Designing a nanobody against a peptidase C39-like domain-containing protein

Target sequence: MPAFNIAHRITPMVQPNPNDCWAAAIAMALGMTVRRIKALAEFNGVELNRDGSLPDGNPEIMRLLCRGIHMRPVSISRIPAIERLATFMRRGPVVLMGRIRHRHGILLHALTIHRLVGEGRADNTDVGLVDPSQAGTHVFTYAELAGRARGPIPTPHLLLVR

Starting nanobody, numbered sequentially like the target: EVQLVESGGGLVQAGGSLRLSCAASGRTDDIFRMGWFRQAPGKERTFVARINWSDGSTYYADSVKGRFTISRDNAKNTVYLQMNSLKPEDTAIYYCAARDRYDDSGEWTYWGQGTQVTVSS

Computed backbone of the complex, before any changes:
């Protein structure tokens, strides 16, 4: 029976501004501040929108951002299988990025995943995550995460890993 | 906050059955998982069974598999433990517990006060 007991200490934070989810999620994963993440992004050639959000529609933006913060982007269309997710998470917390329907459009959303604990079954393996748009941490089963059974989980697009 | 109230305990002959209930009240929308634990006199509290709130998936301690069934009634915010083929070693105080979705510590967030189950030989 494979046991997963991956638990990284993070300091949960609420994003300072509505469009800071990407920076806050990365800041939690790396133990940095939103300000430093934005500064690293800009230093490496990312031109942030006026509201602090990442520019849409340019895959080069993610490459530049990840170089500046020393993370690696992994393109995904679905949540990775438990063992692959665990392999990524052994190096540190990961950032799940994707698109979420909001009021008048589809927006980029980012979550920090910092715990993966369980016995390897999708309904018996727990995922700890923080949505920087809300206070506090959340626990999901892997089945809930992979099936997007509950609220703020975005349509997966990208996993940022160390 | 969530309050948990157990009921249904009592005295039963070996081989008999009991059904325990645990009613949850308060802020129940955020329940992630509920479960049952038991504590025999002079022993540590041990896991019995649990149920995931979202899809009803269950998990049992080996000592009770095939004899005990955990279930839930969504409308009543209540979980049940159907205990069949009871043995004297099942004698214990049975505690209901719940884990809050916003508590990713790995610990159970809320506990009931317990209900006594005594199985006579």

All structures and changes in binding here come from a computer model and its scoring of the interface, with nothing measured at the bench.

1. What does p.Asp29Ser/p.Asp100Ser/p.Tyr102His do to the starting design? Predicted affinity is higher, and the variant becomes the parent. In the binder's CDR3, Tyr102 rests against target His138, whereas histidine only grazes His138 and Thr137. Position 100 brushes target Val139 either way, and position 29 in CDR1 has no stable contact. Binder Asp104 newly packs against target Arg115. That contact or the removal of negative charge may help, but the substitutions cannot be judged separately.

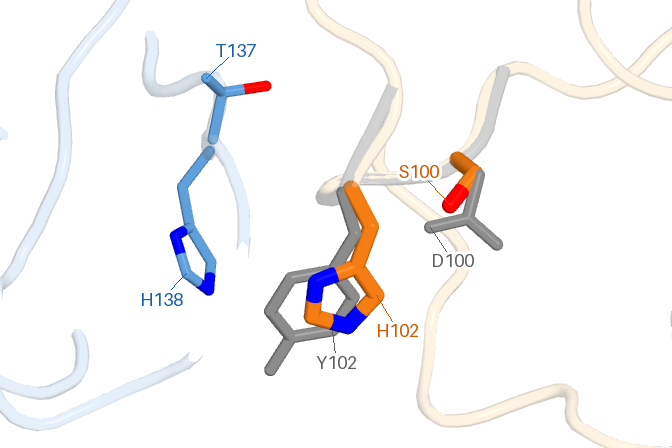
The p.Tyr102His/p.Asp100Ser substitutions, with old side chains in gray, new ones in orange, and target Thr137 and His138 in blue. Each close-up shows one of several predicted models, with close polar atoms joined by dashes; the text counts only contacts that most of the models share.

2. How does p.Arg33Trp/p.Tyr59Asn/p.Arg99Gly compare with this parent? It is far inferior by the score and is dropped. Binder Arg33 in CDR1 and Arg99 in CDR3 both form salt bridges with Asp126 on a target strand, and Arg99 also lies against target Val139. Tyr59 in CDR2 is marginal. Removing both positive partners of Asp126 is a plausible cause, though the variant cannot be placed reliably enough to read its contacts.

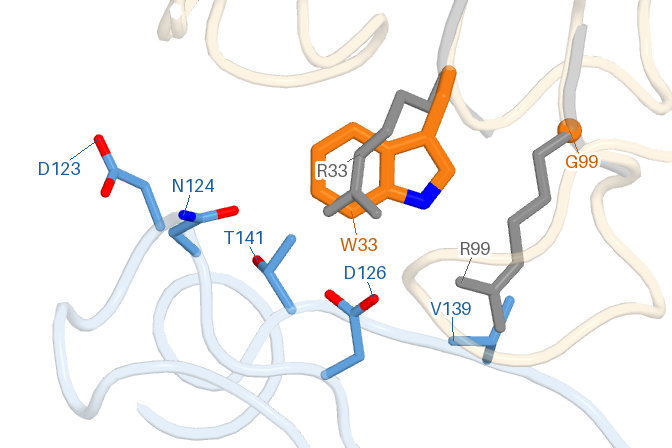
The p.Arg33Trp/p.Arg99Gly substitutions overlaid on the parent's pose, near target Asp126 and Val139.

3. Is p.Arg50Leu/p.Asn52Met expected to help or hurt? It is expected to hurt greatly, so the parent stays. These CDR2 residues hydrogen-bond to a target loop, Arg50 to Asn124 and Asn52 to the backbone of Asp123. The variant's position is uncertain, but leucine and methionine side chains cannot donate such bonds and probably suit this polar loop poorly.

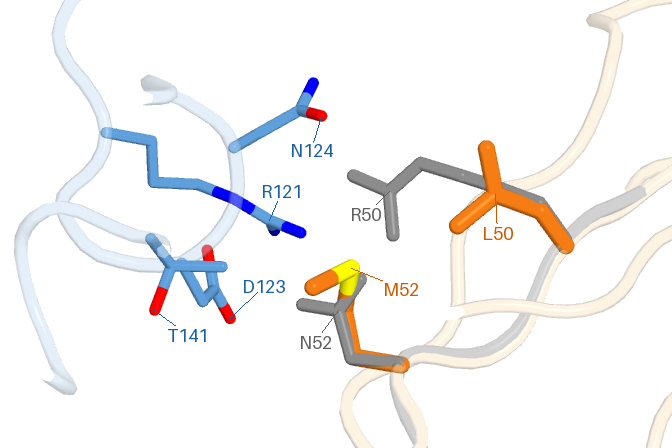
The p.Arg50Leu/p.Asn52Met substitutions overlaid on the parent's pose, beside target Asp123 and Asn124.

4. What follows from p.Asn52Lys/p.Thr58Ala in CDR2? Predicted affinity is much lower, and the pair is set aside. No dependable arrangement of the complex emerges. Lysine might seem a match for target Asp123, but binder Asn52 bonds to that residue's backbone, an interaction a longer side chain may fail to reproduce. Binder Thr58 only skims target Arg121 in the parent.

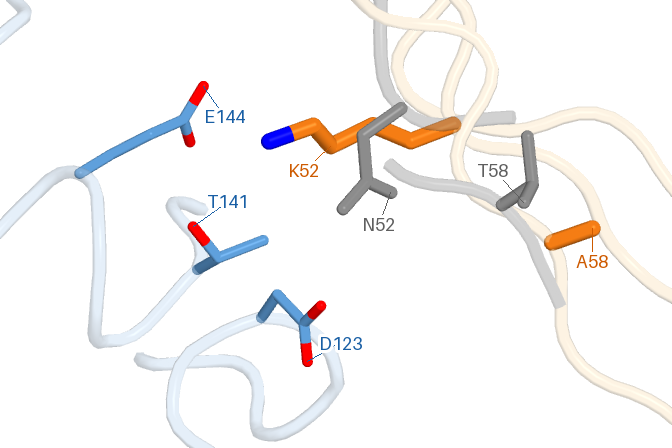
The p.Asn52Lys/p.Thr58Ala substitutions with target Asp123, Thr141 and Glu144.

5. How does p.Arg50Val/p.Ser54Leu fare? The predicted effect is strongly negative, and the parent is retained. Binder Arg50 hydrogen-bonds to target Asn124, and Ser54 to Glu144 on a target helix. Hydrocarbon side chains can replace neither bond, which may be why the model finds no convincing way to seat the variant.

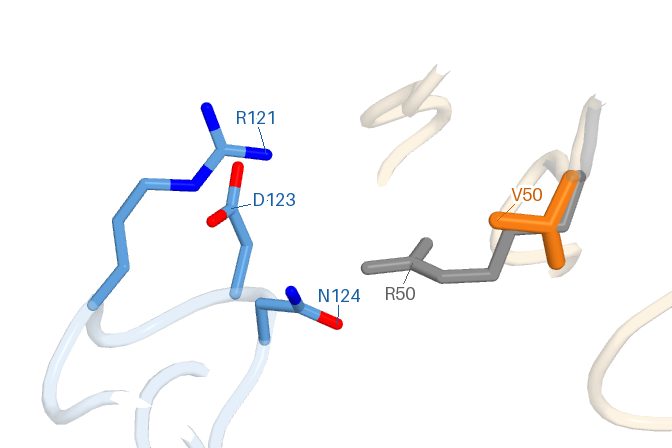
The p.Arg50Val substitution overlaid on the parent's pose, near target Arg121, Asp123 and Asn124.

6. What is the effect of p.Arg33Val/p.Arg50Asp/p.Ser54Thr? By the score it is far inferior, and it is discarded. Its contacts cannot be trusted, but valine cannot keep the salt bridge to target Asp126, and Asp50 would bring negative charge toward the loop bearing target Asp123. Threonine preserves the hydroxyl at binder position 54, so the lost arginines are the likelier causes.

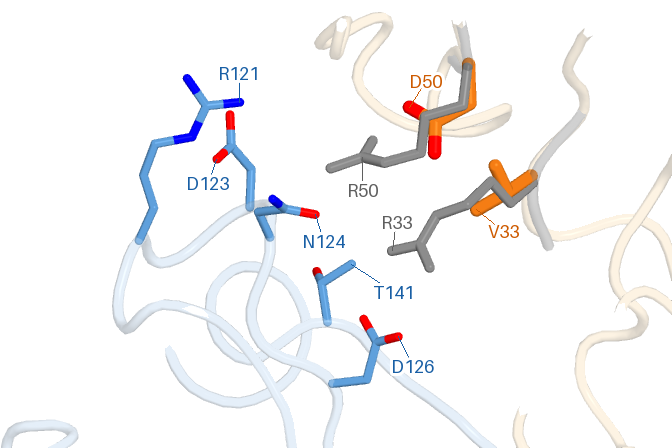
The p.Arg50Asp/p.Arg33Val substitutions overlaid on the parent's pose, with target Asp123, Asn124 and Asp126.

7. Does p.Thr58Ala/p.Thr109Leu raise or lower predicted affinity? It comes out higher, and both substitutions are carried forward. Ala58 gives up a faint contact with target Arg121, and position 109 in CDR3 has no lasting contact before or after. Binder Asp104 gains packing against target Val139, but the substituted sites offer no direct explanation. Since Ala58 is tolerated here, Lys52 is the probable culprit in round 4.

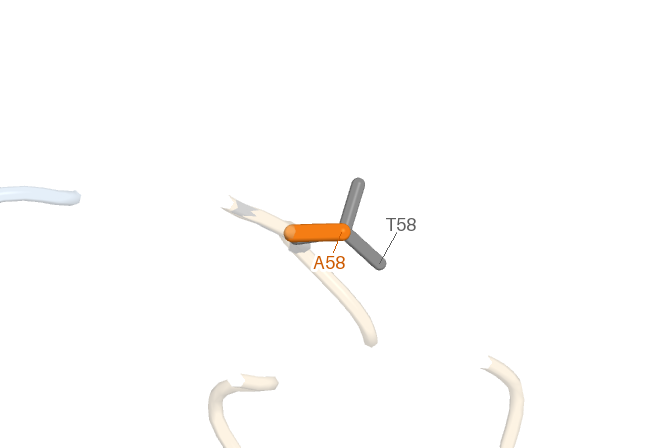
The p.Thr58Ala substitution, with no target residue near enough to draw.

8. What happens with p.Asn52Thr/p.His102Leu/p.Asp103Ser? The combination is expected to hurt and is not kept. In this parent, binder Asn52 hydrogen-bonds to the backbone of target Asp123, and His102 now bonds to target His138. Their replacements make only glancing contact, while position 103 stays peripheral. Binder Ser57 also loses its bond to Asp123, and Asp104 its packing against Val139. These losses apparently outweigh new packing between binder Tyr59 and target Glu119.

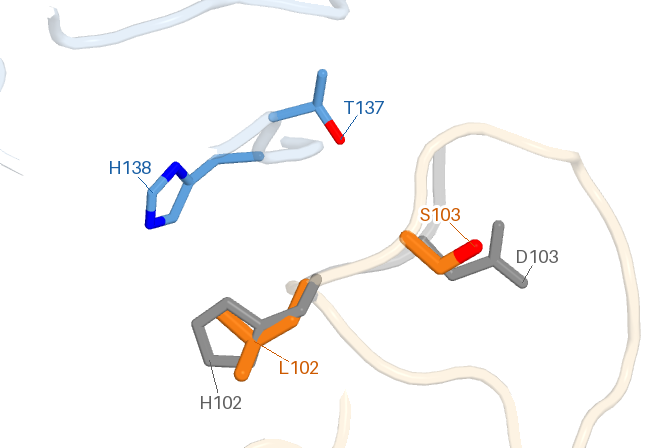
The p.His102Leu/p.Asp103Ser substitutions beside target Thr137 and His138.

9. Where does p.Arg33Ile/p.Asp103Phe stand against the parent? Its predicted affinity is far lower, so the parent remains. The model cannot settle on a placement. Binder Asp103 had only brushed target Val139, whereas isoleucine removes the charge that paired Arg33 with target Asp126. This points again to Arg33, although the bulky phenylalanine may contribute.

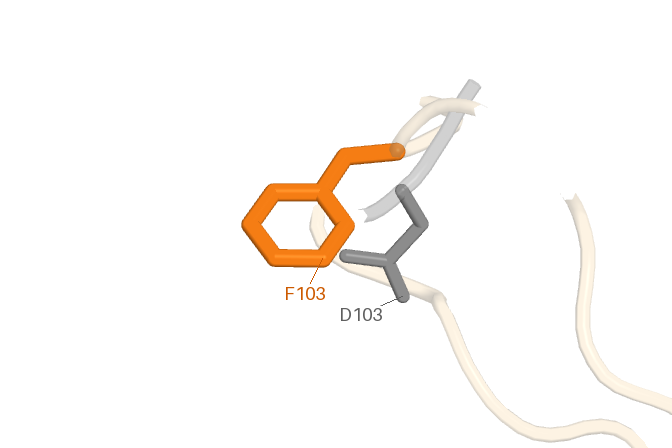
The p.Asp103Phe substitution overlaid on the parent's pose, with no target residue near enough to draw.

10. What comes of p.Met34Val/p.Asp55Ser/p.Arg99Gln? The predicted effect is positive, making this the new parent. Binder Arg99 loses its salt bridge to target Asp126, His102 loses its bond to target His138, and none of the new residues contacts the target consistently. The contacts therefore do not explain the gain, though removing Asp55 in CDR2 may ease repulsion from nearby target Asp123. The Arg99 bridge appears dispensable in this setting, where Arg33 remains.

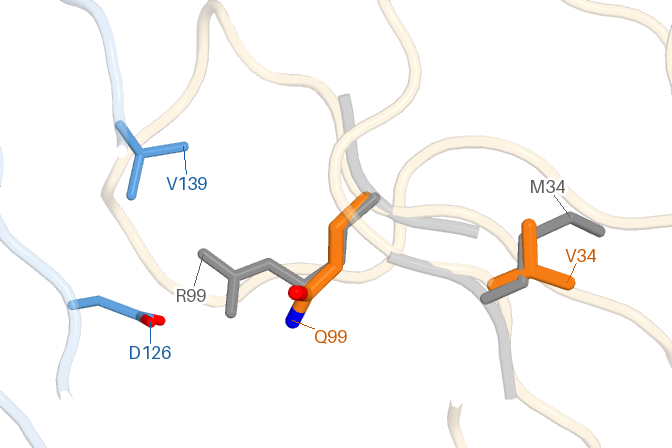
The p.Arg99Gln/p.Met34Val substitutions with target Asp126 and Val139.

11. How does the design respond to p.Phe32His/p.Ser100Arg/p.Asp103Glu? Predicted affinity is much lower, and the variant is dropped. Phe32 in CDR1 lies across target Asp126, Val139, Phe140 and Thr141. Histidine hydrogen-bonds to Asp126 but packs only against Val139. Arg100 finds no steady partner, and Glu103 stays marginal. Binder Asp104 also loses its bond to target His114 and its packing against Gly128 and Thr137. The new polar bond seems a poor trade for this broad contact.

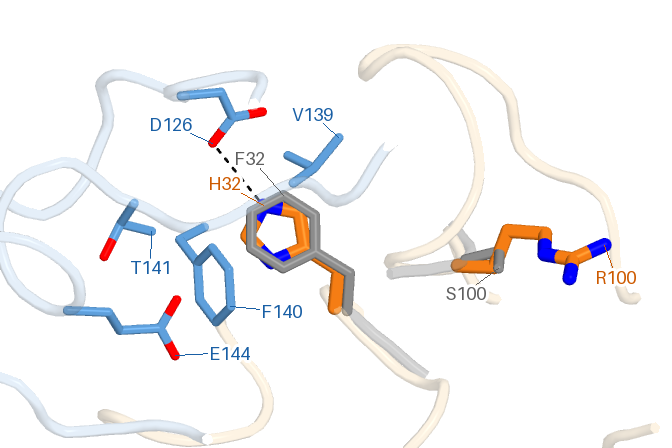
The p.Phe32His/p.Ser100Arg substitutions with target Asp126, Val139, Phe140 and Thr141.

12. What does p.Arg33His/p.Arg101Phe/p.Ser105Tyr bring? It is expected to hurt severely, and the parent stands. Arg101 in CDR3 hydrogen-bonds to the backbone of target Val139, leans on Phe140 and forms a salt bridge with Glu144, while binder Ser105 merely grazes target Arg115. The variant has no reliable modelled position, but phenylalanine and a mostly neutral histidine would probably forfeit the bridges to Glu144 and Asp126, respectively.

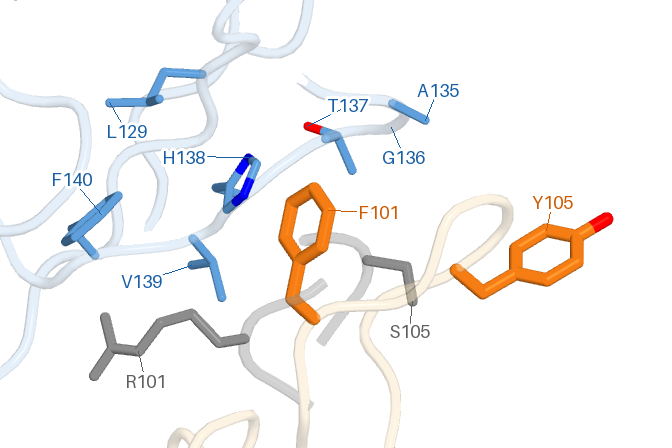
The p.Arg101Phe/p.Ser105Tyr substitutions overlaid on the parent's pose, near target Thr137, His138, Val139 and Phe140.

13. Is p.Phe32Leu/p.Tyr59Lys/p.Arg101Pro superior or inferior by the score? It is far inferior and is left behind. How it would sit on the target is unclear. Proline lacks both arginine's charge and a backbone NH, so it could disrupt pairing with target Glu144 and Val139. Leucine lacks the flat ring of binder Phe32, and Tyr59 had only light contact with target Glu119 and Asn124. The blame cannot be divided among them.

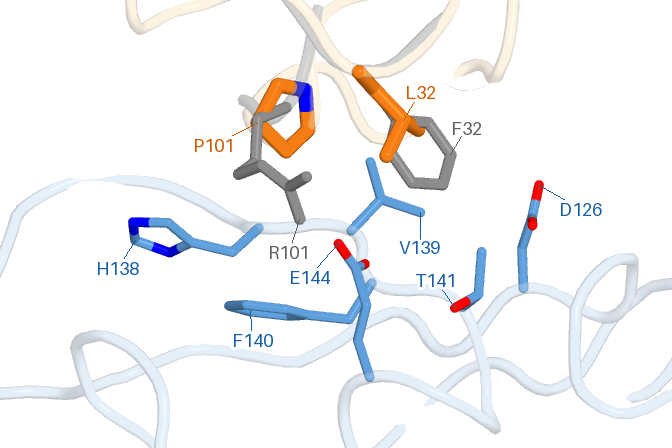
The p.Arg101Pro/p.Phe32Leu substitutions overlaid on the parent's pose, with target Asp126, Val139, Phe140 and Glu144.

14. What results from p.Arg101Asn/p.Asp103Tyr? The predicted effect is large and negative, and neither substitution is kept. Binder Asn101 preserves the hydrogen bonds to the backbone of target Val139 but loses the Phe140 packing and the Glu144 salt bridge. Tyr103 remains peripheral. Position 101 no longer puts a like charge near target Arg150, and binder His102 regains its bond to His138, yet neither compensates. Arginine's reach and charge seem to matter more.

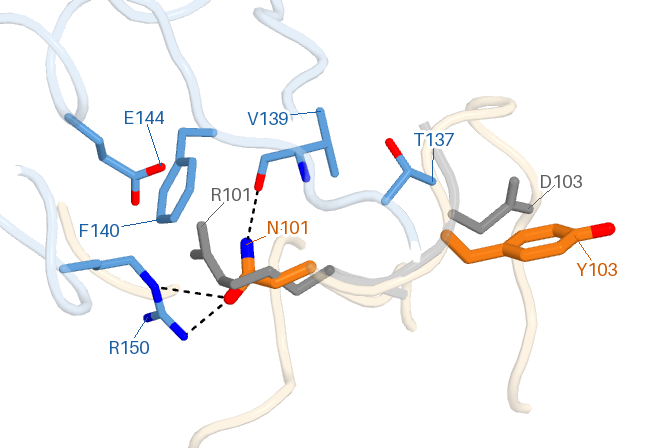
The p.Arg101Asn/p.Asp103Tyr substitutions with target Val139, Phe140, Glu144 and Arg150.

15. How does p.Ser54Gly/p.Ser100Gly/p.His102Pro turn out? Predicted affinity is far lower, leaving the parent in place. Gly54 lacks the hydroxyl that bonds to target Glu144. Binder Ser100 and His102 touch the target only lightly, but they flank Arg101, so flexible glycine and constrained proline may distort that stretch of CDR3. This is conjecture, since the modelled complex is unreliable.

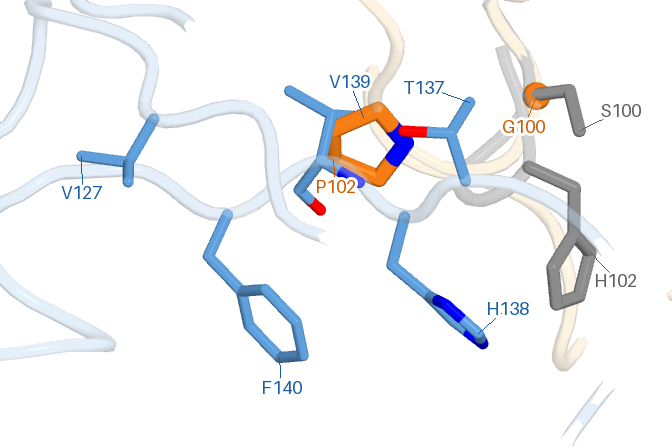
The p.His102Pro/p.Ser100Gly substitutions overlaid on the parent's pose, near target Thr137, His138 and Val139.

The best design is the one from round 10, which carries p.Asp29Ser/p.Met34Val/p.Asp55Ser/p.Thr58Ala/p.Arg99Gln/p.Asp100Ser/p.Tyr102His/p.Thr109Leu. Its predicted affinity is far higher than that of the starting nanobody, and its interface is modelled with confidence.

Final sequence: EVQLVESGGGLVQAGGSLRLSCAASGRTSDIFRVGWFRQAPGKERTFVARINWSSGSAYYADSVKGRFTISRDNAKNTVYLQMNSLKPEDTAIYYCAAQSRHDDSGEWLYWGQGTQVTVSS

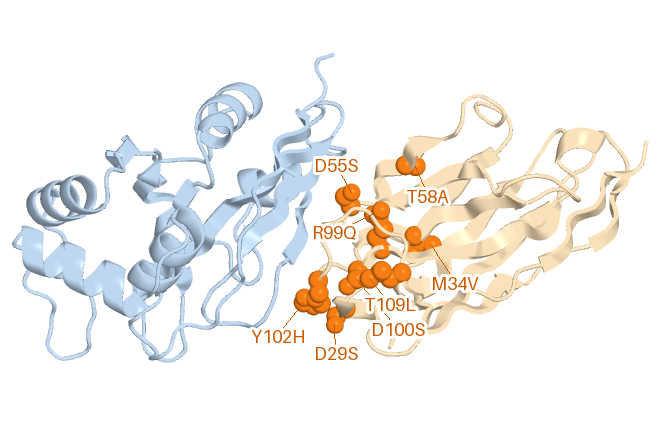
The whole final complex, with the target in pale blue, the binder in pale orange, and side chains that differ from the start as orange spheres.

Against this target, the predictions favor an aromatic Phe32 spread over the target's Val139 to Thr141 strand, a positive Arg33 at target Asp126, and a long, positive Arg101 that bonds to the strand's backbone while reaching target Phe140 and Glu144. In CDR2 they favor hydrogen-bonding side chains: Arg50, Asn52 and Ser57 for target Asp123 and Asn124, and Ser54 for Glu144. Binder Asp104 adds bonds to target His114 and Arg115, though neither it nor Ser57 is varied here.

The predicted gains come mostly from peripheral positions, and include removing aspartates and giving up Arg99. Since every round combines substitutions, individual roles remain inferences. The predictions argue against replacing Phe32, Arg33 or Arg101, putting hydrophobic residues at the hydrogen-bonding sites of CDR2, placing an acid at position 50 or lysine at 52, and introducing proline or glycine around Arg101.